A proline at the entrance to a helix marks this site on a lipoprotein from Cellvibrionaceae. A loop carrying a valine leads into it, and the helix that follows offers two methionines, a threonine and an arginine. A glutamate at the end of another helix lies at the edge of the site. The binder is a nanobody (VHH) of 121 residues. Every structure and outcome here is a computer prediction, and none has been measured.

Target sequence: MTRVLLLVFLFVGLQGCGESGHEHFCSKYQYLHGKLTEPGVLPFMTLKRMLRQELNDPAKRDDAKMALFVISDIERGVIRESEEPRDYCLRRKRWESYR

Starting nanobody: EVQLVESGGGTVQPGGSLRLSCEVSGTDFRILAMGWDRQAPGKQRELVATILRDGKTVYADSVKGRFAISRDKDKNTVYLEMNNLKPEDTAVYYCDVEFRRRGARLSQESWGQGTQVTVSS

A model of the two together, with the target as the first chain:
């Protein structure tokens, strides 16, 4: 629970002044994508099991949901190697698929 | 094929201890995480403890301070030391291994057949 959530809590500091809601969402998307793809192979199936349990905690639910959303896009391989995750997020309007 | 051999379960009185082990064998894979889930009767399966490739450990809140996970990298074996056992720890414990096969982009999981742990007065 705890160590994975520490990574997720770092997202709170990404609220930029003057950004649109869509730009803010996609900045968070890129930050989270960067953390989830840092060198060293993260065990995504284990991580998803932990995050799904965190959906039961209202304090962690939103961050856990966002992490699961980004992991799904990483696993699907939909972001081109030449494209920044933020640009993909804006181009494909990823906030529209996010609940 | 990745195979798991579990051992170490049983019945103990409250306050007792058990040590579970799980040996992982096979070729052409890289282990990313090893750990244990459990499922009590009528309950959902829950993560108990995991150890990541870099040695970091994660525990369920209900077992912190009582359970300790460790591994022997040379034997691809993970151990769960369970101390100060309580009746609510009664469950089937499943070894869970996340691994990546050589050449694969995505990881896979395998889990054991389950080992009964019973804590009764």
């Amino acid at each position: 629970m705890t160590r994975v959530l520490l990574l997720v809590f770092l997202f709170v500091g990404l609220q930029g002044c003057g950004e649109s809601g869509h730009e803010h969402f996609c900045s968070k998307y890129q930050y989270l994508h960067g953390k989830l793809t840092e060198p060293g192979v993260l065990p995504f199936m284990t991580l998803k099991r932990m995050l799904r349990q965190e959906l039961n905690d209202p304090a962690k639910r939103d961050d856990a949901k966002m992490a699961l959303f980004v992991i799904s896009d990483i696993e699907r391989g939909v972001i081109r190697e030449s494209e920044e995750p933020r640009d993909y997020c804006l181009r494909r309007k990823r906030w529209e698929s996010y609940r | 094929e990745v195979q798991l051999v579990e051992s170490g379960g049983g019945t103990v009185q409250p306050g007792g201890s058990l040590r579970l082990s799980c040996e992982v064998s096979g070729t052409d894979f890289r282990i990313l995480a090893m750990g244990w889930d459990r499922q009590a009767p009528g309950k959902q399966r829950e993560l108990v403890a995991t150890i990541l490739r870099d040695g970091k450990t994660v525990y369920a809140d209900s077992v912190k301070g009582r359970f300790a996970i460790s591994r022997d990298k040379d034997k691809n074996t993970v151990y769960l030391e369970m101390n100060n056992l309580k009746p609510e720890d009664t469950a089937v414990y499943y070894c869970d291994v996340e691994f990546r096969r050589r050449g694969a982009r995505l990881s896979q999981e395998s889990w054991g057949q389950g080992t009964q742990v019973t804590v009764s007065s």

Numbering runs sequentially along each chain and follows no antibody scheme. In the starting model, the binder's CDR1 rests on target Val41 and Pro43, and its CDR2 on Pro43, Thr46 and Met50. CDR3 meets the beginning of the helix and reaches across to target Glu75, while binder Asp37, Asp96 and Glu109 form salt bridges with target Arg49. Each variant is built on, and compared with, the best design so far, called the incumbent.

Following Q108L, the nanobody is predicted to bind far more weakly. Binder Gln108, in CDR3, only grazes target Met45, and with leucine there the model cannot place the binder reliably. Leucine would seem a natural neighbor for a methionine, so this slight contact does not explain the loss. The glutamine may matter more to the loop itself. It stays.

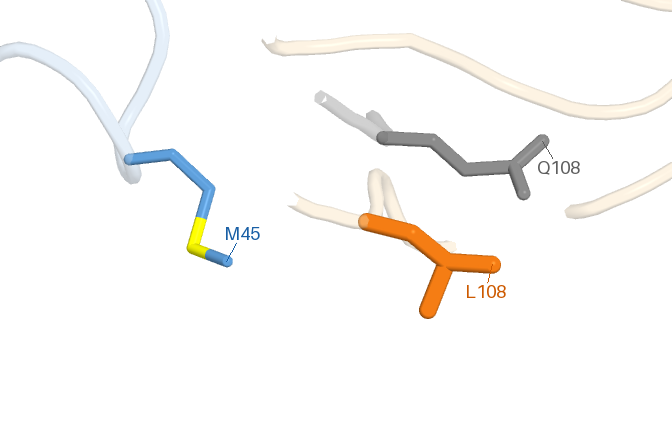
Q108L beside target Met45, with the old side chain in gray, the new one in orange and the target's residues in blue. These views use one predicted model apiece and draw its polar contacts as dashes; the text follows the consensus of the predictions, so the two can differ.

Variant Q108P is computed to lower affinity sharply. It too leaves the complex without a dependable arrangement. Proline removes a backbone hydrogen bond donor and restricts the chain, which could disturb CDR3. Since leucine also fares badly, the simpler inference is that the position needs something glutamine supplies, perhaps its polar amide.

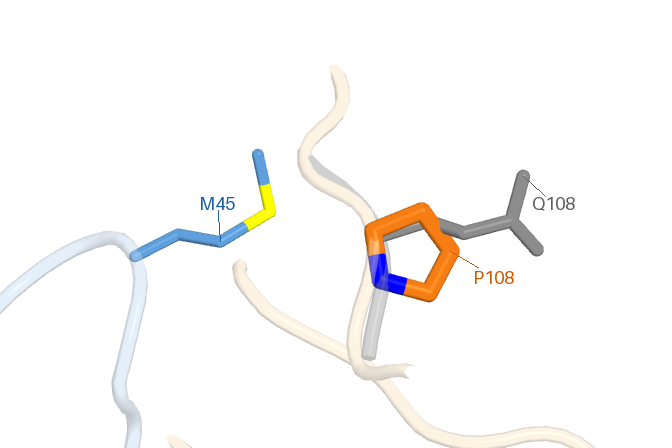
Q108P near target Met45, laid onto the earlier design's pose.

With T57I present, the binder's predicted hold on the target stays about the same. Binder Thr57, in CDR2, takes part in a backbone hydrogen bond with target Arg3, whereas isoleucine makes no lasting contact. That bond to the target's N-terminus appears to contribute little. The edit is not carried forward.

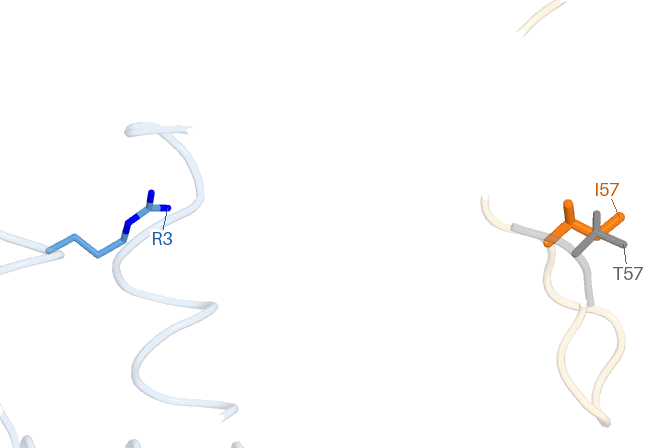
T57I with target Arg3.

The modelled interaction of the T57Y variant roughly keeps the strength of the incumbent. Tyrosine gives up the bond to target Arg3 and merely brushes target Met1, while binder Leu32 loses its contact with target Val41. A position that accepts threonine, isoleucine and tyrosine about equally is probably peripheral. Thr57 remains.

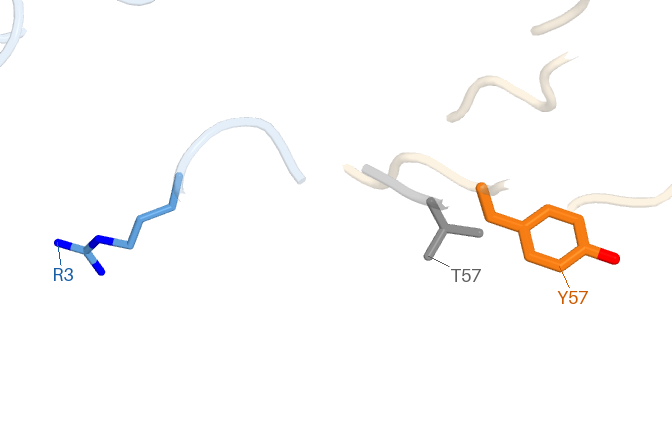
T57Y with target Arg3.

Once E98F is in the sequence, expected affinity is much lower. Binder Glu98, in CDR3, lies against target Pro43 and Met45. It hydrogen bonds to the backbone of target Phe44, Met45 and Thr46, and to the Thr46 side chain. The first turn of a helix has backbone NH groups with no partners inside the helix, and a carboxylate is well suited to cap them. Phenylalanine cannot do this, which probably explains why no convincing complex emerges. Glu98 is retained.

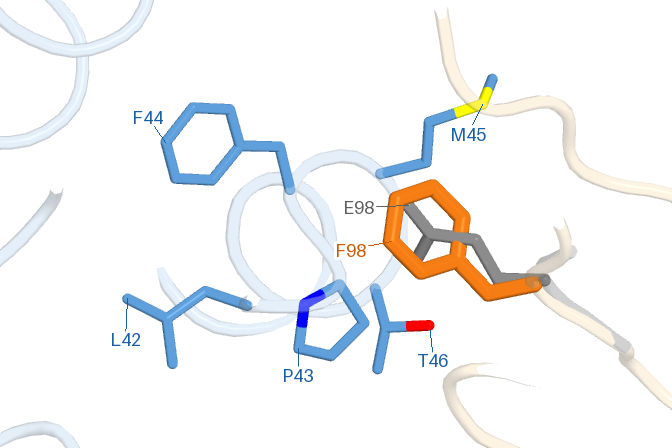
E98F laid onto the earlier design's pose, with target Leu42, Pro43, Phe44, Met45 and Thr46.

Following D96R, the nanobody is predicted to bind about as strongly as before. The edit replaces a CDR3 salt bridge to target Arg49 with a positive charge close to that same arginine. Binder Asp37 also loses its salt bridge to Arg49, and binder Leu47 its backbone hydrogen bond to target Gln53. The contacts would suggest a penalty, so the charge pairing here seems to be worth less than it looks. The incumbent is unchanged.

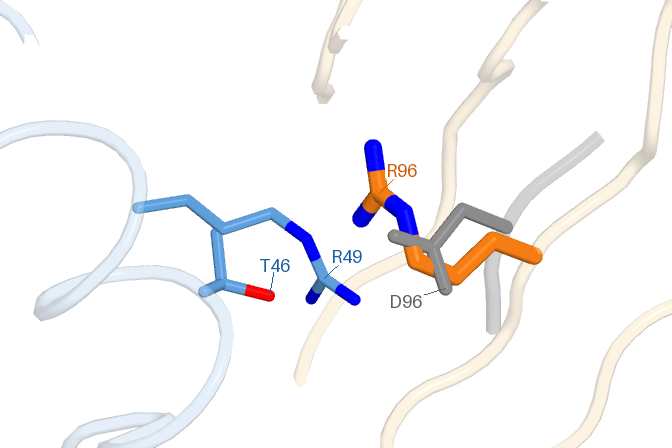
D96R with target Thr46 and Arg49.

Variant V58F is computed to enhance affinity. Binder Val58, in CDR2, sits against target Met50, and phenylalanine keeps that partner, while binder Leu47 gains a contact with target Arg49. An aromatic face suits the flexible, sulfur-containing side chain of methionine and plausibly covers more of it than valine can. This variant becomes the incumbent.

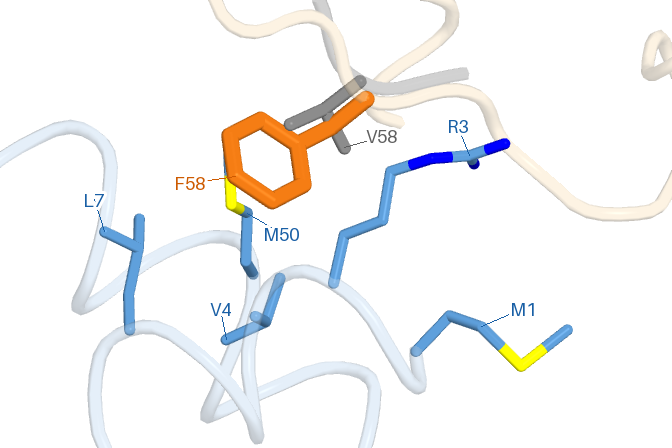
V58F with target Met50 and the N-terminal residues Met1, Arg3, Val4 and Leu7.

With F58Q present, the predicted hold on the target loosens greatly. The ring on target Met50 gives way to a polar amide, and the model no longer settles on a binding mode. Because the smaller valine does support a complex, the likely problem is polarity on a hydrophobic patch, more than lost bulk. Phe58 stays.

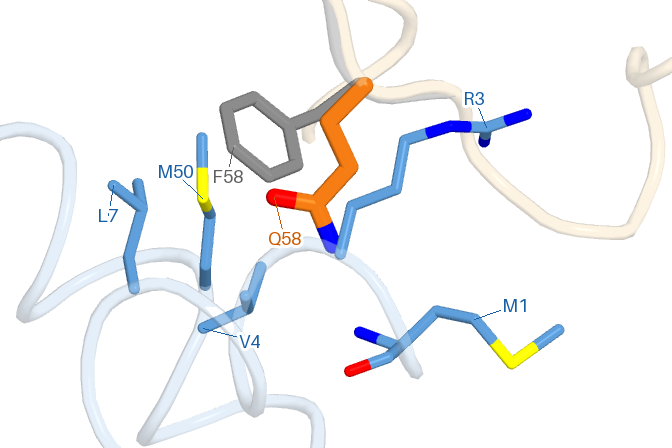
F58Q laid onto the earlier design's pose, with target Met1, Arg3, Val4, Leu7 and Met50.

The modelled interaction of the D96W variant gains strength over the incumbent. Position 96 trades its salt bridge with target Arg49 for an indole resting against target Thr46. Binder Arg105 gains a hydrogen bond to the backbone of target Ile74. Meanwhile binder Thr50 loses its contact with Thr46, binder Leu47 its contact with Arg49, and binder Glu109 its salt bridge to Arg49. With aspartate and arginine about equal here and tryptophan ahead, covering the helix surface appears to matter more than charge. Trp96 joins Phe58 in the incumbent.

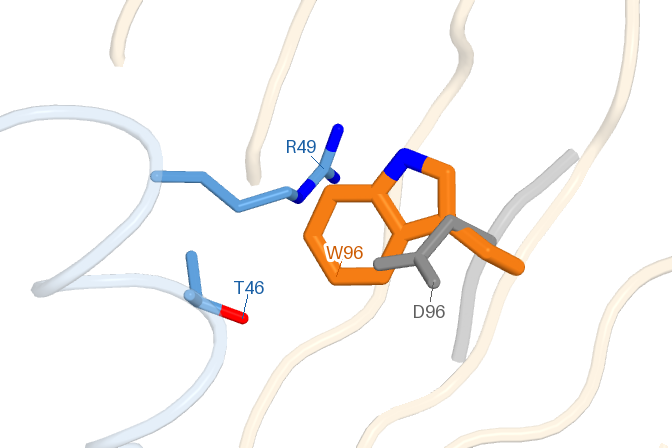
D96W with target Thr46 and Arg49.

Once L52W is in the sequence, expected affinity is far lower. In the incumbent, CDR2 residue Leu52 makes only glancing contact with target Leu7 and Pro43. The tryptophan variant yields no trustworthy pose, so there are no new contacts to explain the result. The larger ring may be hard to accommodate among the binder's present side chains. Leu52 is kept.

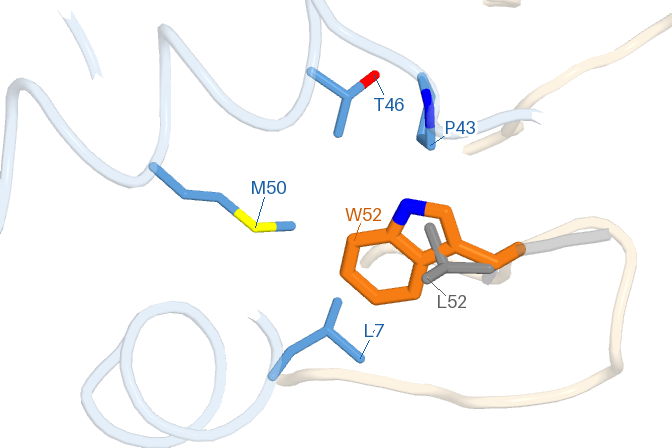
L52W laid onto the earlier design's pose, with target Leu7, Pro43, Thr46 and Met50.

Following R30G/T50S/R105Q, the nanobody is predicted to bind much more weakly. In CDR1, glycine loses the faint contact of Arg30 with target Val41. In CDR2, Thr50 lies against target Met50 in this incumbent, and serine only skims Thr46 and Met50. In CDR3, glutamine loses the hydrogen bonds of Arg105 to the backbone of target Ile74 and Glu75. Binder Leu106 also leaves Glu75, although binder Leu47 regains target Arg49.

An arginine suits the free carbonyls at the end of a helix, so its removal is a reasonable suspect. The edits come together, however, and the loss cannot be assigned to any one of them. None is carried forward.

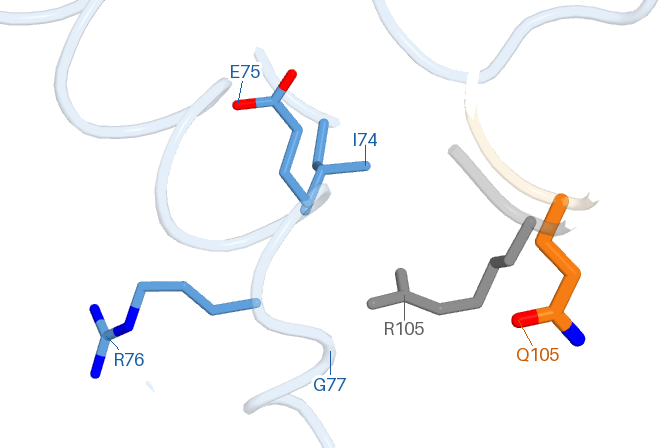
R105Q with target Ile74, Glu75, Arg76 and Gly77.

Variant R30I is computed to leave affinity about where it is. Binder Arg30 has only a marginal contact with target Val41, and isoleucine has no persistent partner. The arginine therefore seems dispensable, though this does not test whether glycine, with its flexible backbone, is harmless there. The incumbent keeps Arg30.

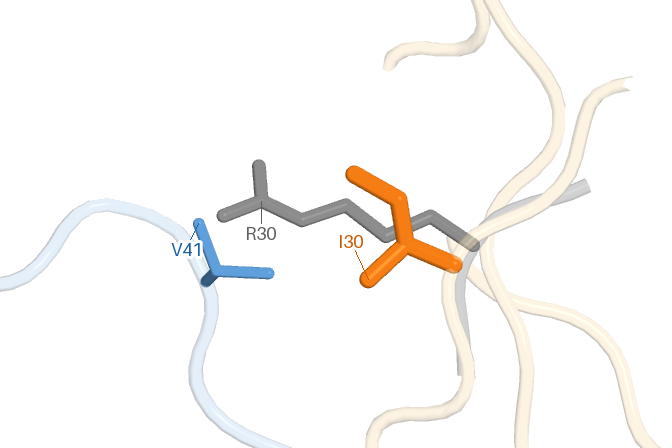
R30I with target Val41.

With L32I present, the predicted hold on the target loosens markedly. Binder Leu32, in CDR1, nestles against target Val41 and Pro43, and isoleucine touches the same residues, so the contacts do not account for the drop. Branching next to the backbone may spoil the fit or alter the loop's shape. Even an isomer can be a costly substitution, and Leu32 stays.

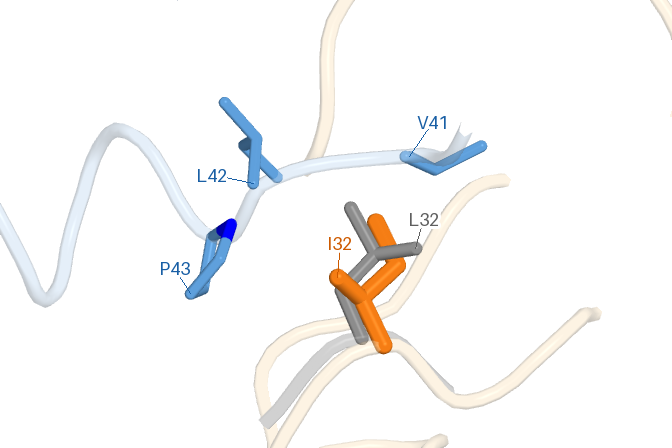
L32I with target Val41, Leu42 and Pro43.

The modelled interaction of the L106V variant loses strength against the incumbent. Binder Leu106, in CDR3, leans on target Glu75, whose side chain offers a nonpolar stem despite its charged tip. Valine makes no stable contact, probably because it is a carbon too short to reach. Leu106 is retained.

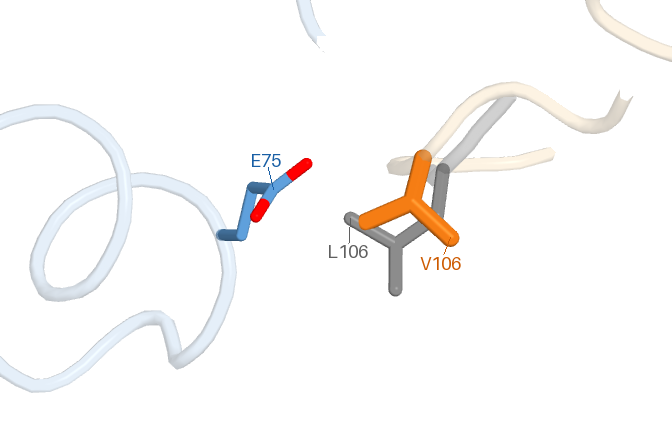
L106V with target Glu75.

Once E98V is in the sequence, expected affinity is far lower. Valine cannot reproduce the hydrogen bonds of binder Glu98 to target Phe44, Met45 and Thr46, and the binder's placement becomes uncertain. A small hydrophobic residue now fares badly, as the large one did. That points to the lost helix cap, more than side-chain size, as the common cause. Glu98 stays.

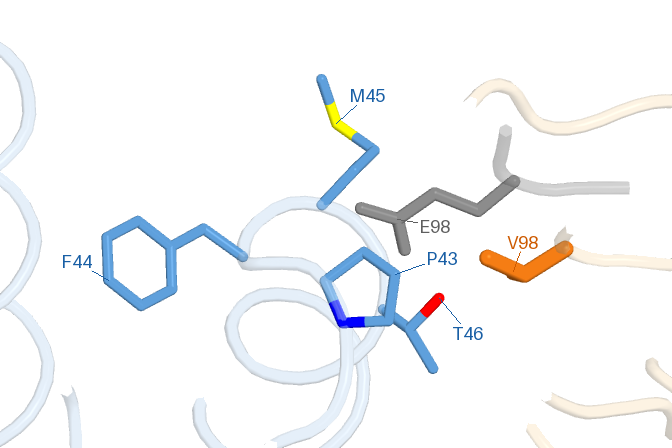
E98V laid onto the earlier design's pose, with target Pro43, Phe44, Met45 and Thr46.

Following F58L, the nanobody is predicted to bind more weakly. In this incumbent, binder Phe58 contacts target Arg3 and Val4 as well as Met50, whereas leucine reaches only Met50. Phenylalanine has now come out ahead of valine, leucine and glutamine. The position seems to need a hydrophobic residue and to reward a broad, flat one. Phe58 remains.

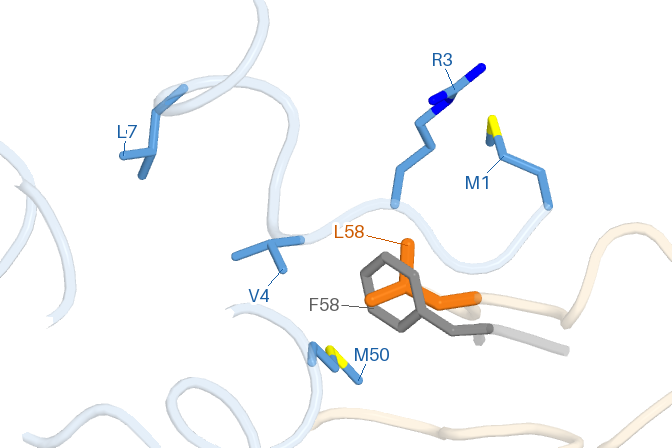
F58L with target Met1, Arg3, Val4, Leu7 and Met50.

Variant L52W/R100L/E109F is computed to enhance affinity. Where binder Leu52 only brushed target Leu7 and Pro43, Trp52 now settles against target Pro43, Leu47 and Met50. In CDR3, Leu100 makes a fuller contact with target Val41 than Arg100 did. Phe109 takes over the contact of Glu109 with target Met45, at a position whose salt bridge to Arg49 was already lost on introducing Trp96.

All the new side chains put nonpolar surface against nonpolar partners, which plausibly explains the gain. Yet L52W alone, on the same incumbent, was predicted to be very harmful. Its effect evidently depends on one or both of the CDR3 edits, and no edit can be credited separately. The whole set enters the incumbent.

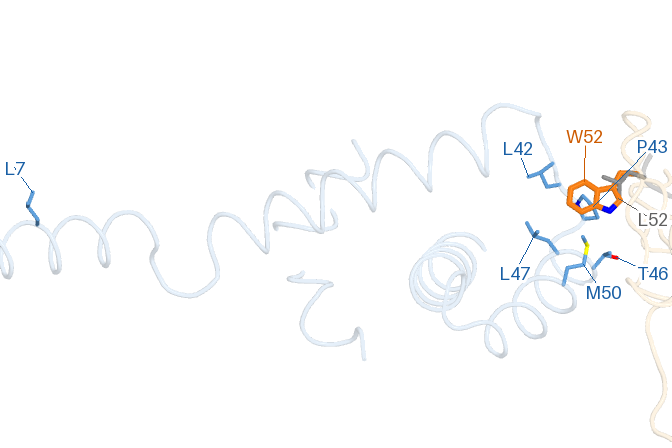
L52W with target Leu7, Leu42, Pro43, Thr46, Leu47 and Met50.

With L100K present, the predicted hold on the target loosens greatly. Binder Leu100 covers target Val41, and with lysine the model finds no reliable complex. A charged tip is a poor match for valine, but earlier designs carry arginine here, so charge alone is not a sufficient explanation. The design containing Trp52 and Phe109 may depend particularly on this leucine, which is kept.

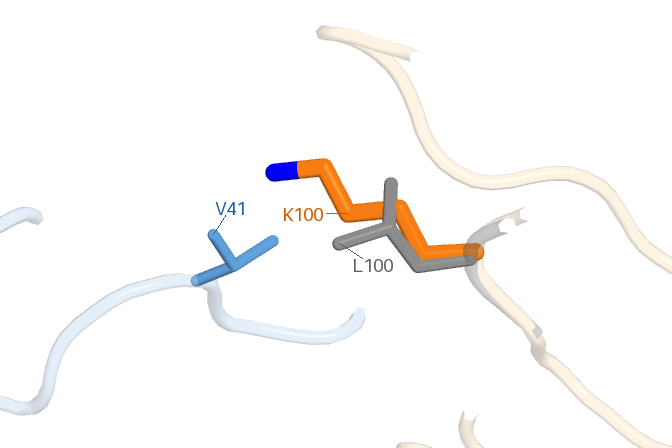
L100K laid onto the earlier design's pose, with target Val41.

The best design overall carries L52W/V58F/D96W/R100L/E109F. It is predicted to bind far more strongly than the starting nanobody, and its interface is modelled with confidence.

Final nanobody: EVQLVESGGGTVQPGGSLRLSCEVSGTDFRILAMGWDRQAPGKQRELVATIWRDGKTFYADSVKGRFAISRDKDKNTVYLEMNNLKPEDTAVYYCWVEFLRRGARLSQFSWGQGTQVTVSS

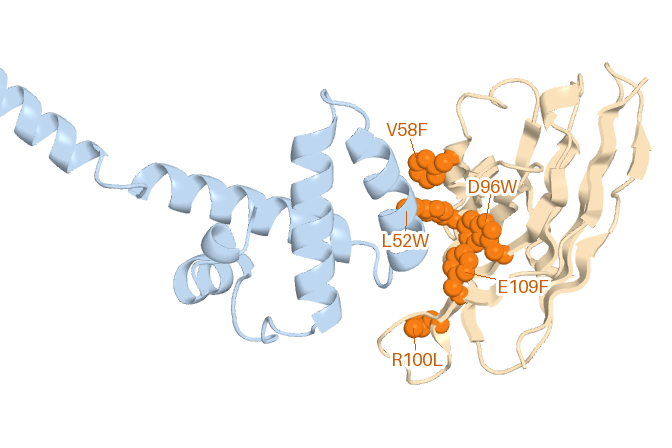
The whole final complex, with the target in pale blue, the binder in pale orange and the side chains that differ from the start as orange spheres.

For this target, the predictions favor a polar anchor surrounded by close hydrophobic packing. The anchor is binder Glu98, capping the helix at target Phe44, Met45 and Thr46. Around it, they favor an aromatic ring at binder position 58 for target Met50, tryptophan at 96 for target Thr46, and leucine at 32 for target Val41 and Pro43. Binder Trp52, Leu100 and Phe109 extend the cover over target Val41, Pro43, Met45, Leu47 and Met50, and are best treated as a set. At the edge, binder Leu106 supplies the reach to target Glu75. Binder Arg105, bonded to the backbone of target Ile74 and Glu75, is prudent to keep along with binder Thr50, although neither is tested alone.

The predictions argue against hydrophobic replacements at binder position 98, glutamine or a smaller aliphatic residue at 58, isoleucine at 32, valine at 106, lysine at 100, and Trp52 without its companion edits. They also favor leaving Gln108 alone, despite its slight contact. The substitutions tried singly at 30 and 57 offer little. Target Arg49 keeps its salt bridge with binder Asp37, but the favored design gives up further charge pairing there and covers more of the helix's nonpolar face.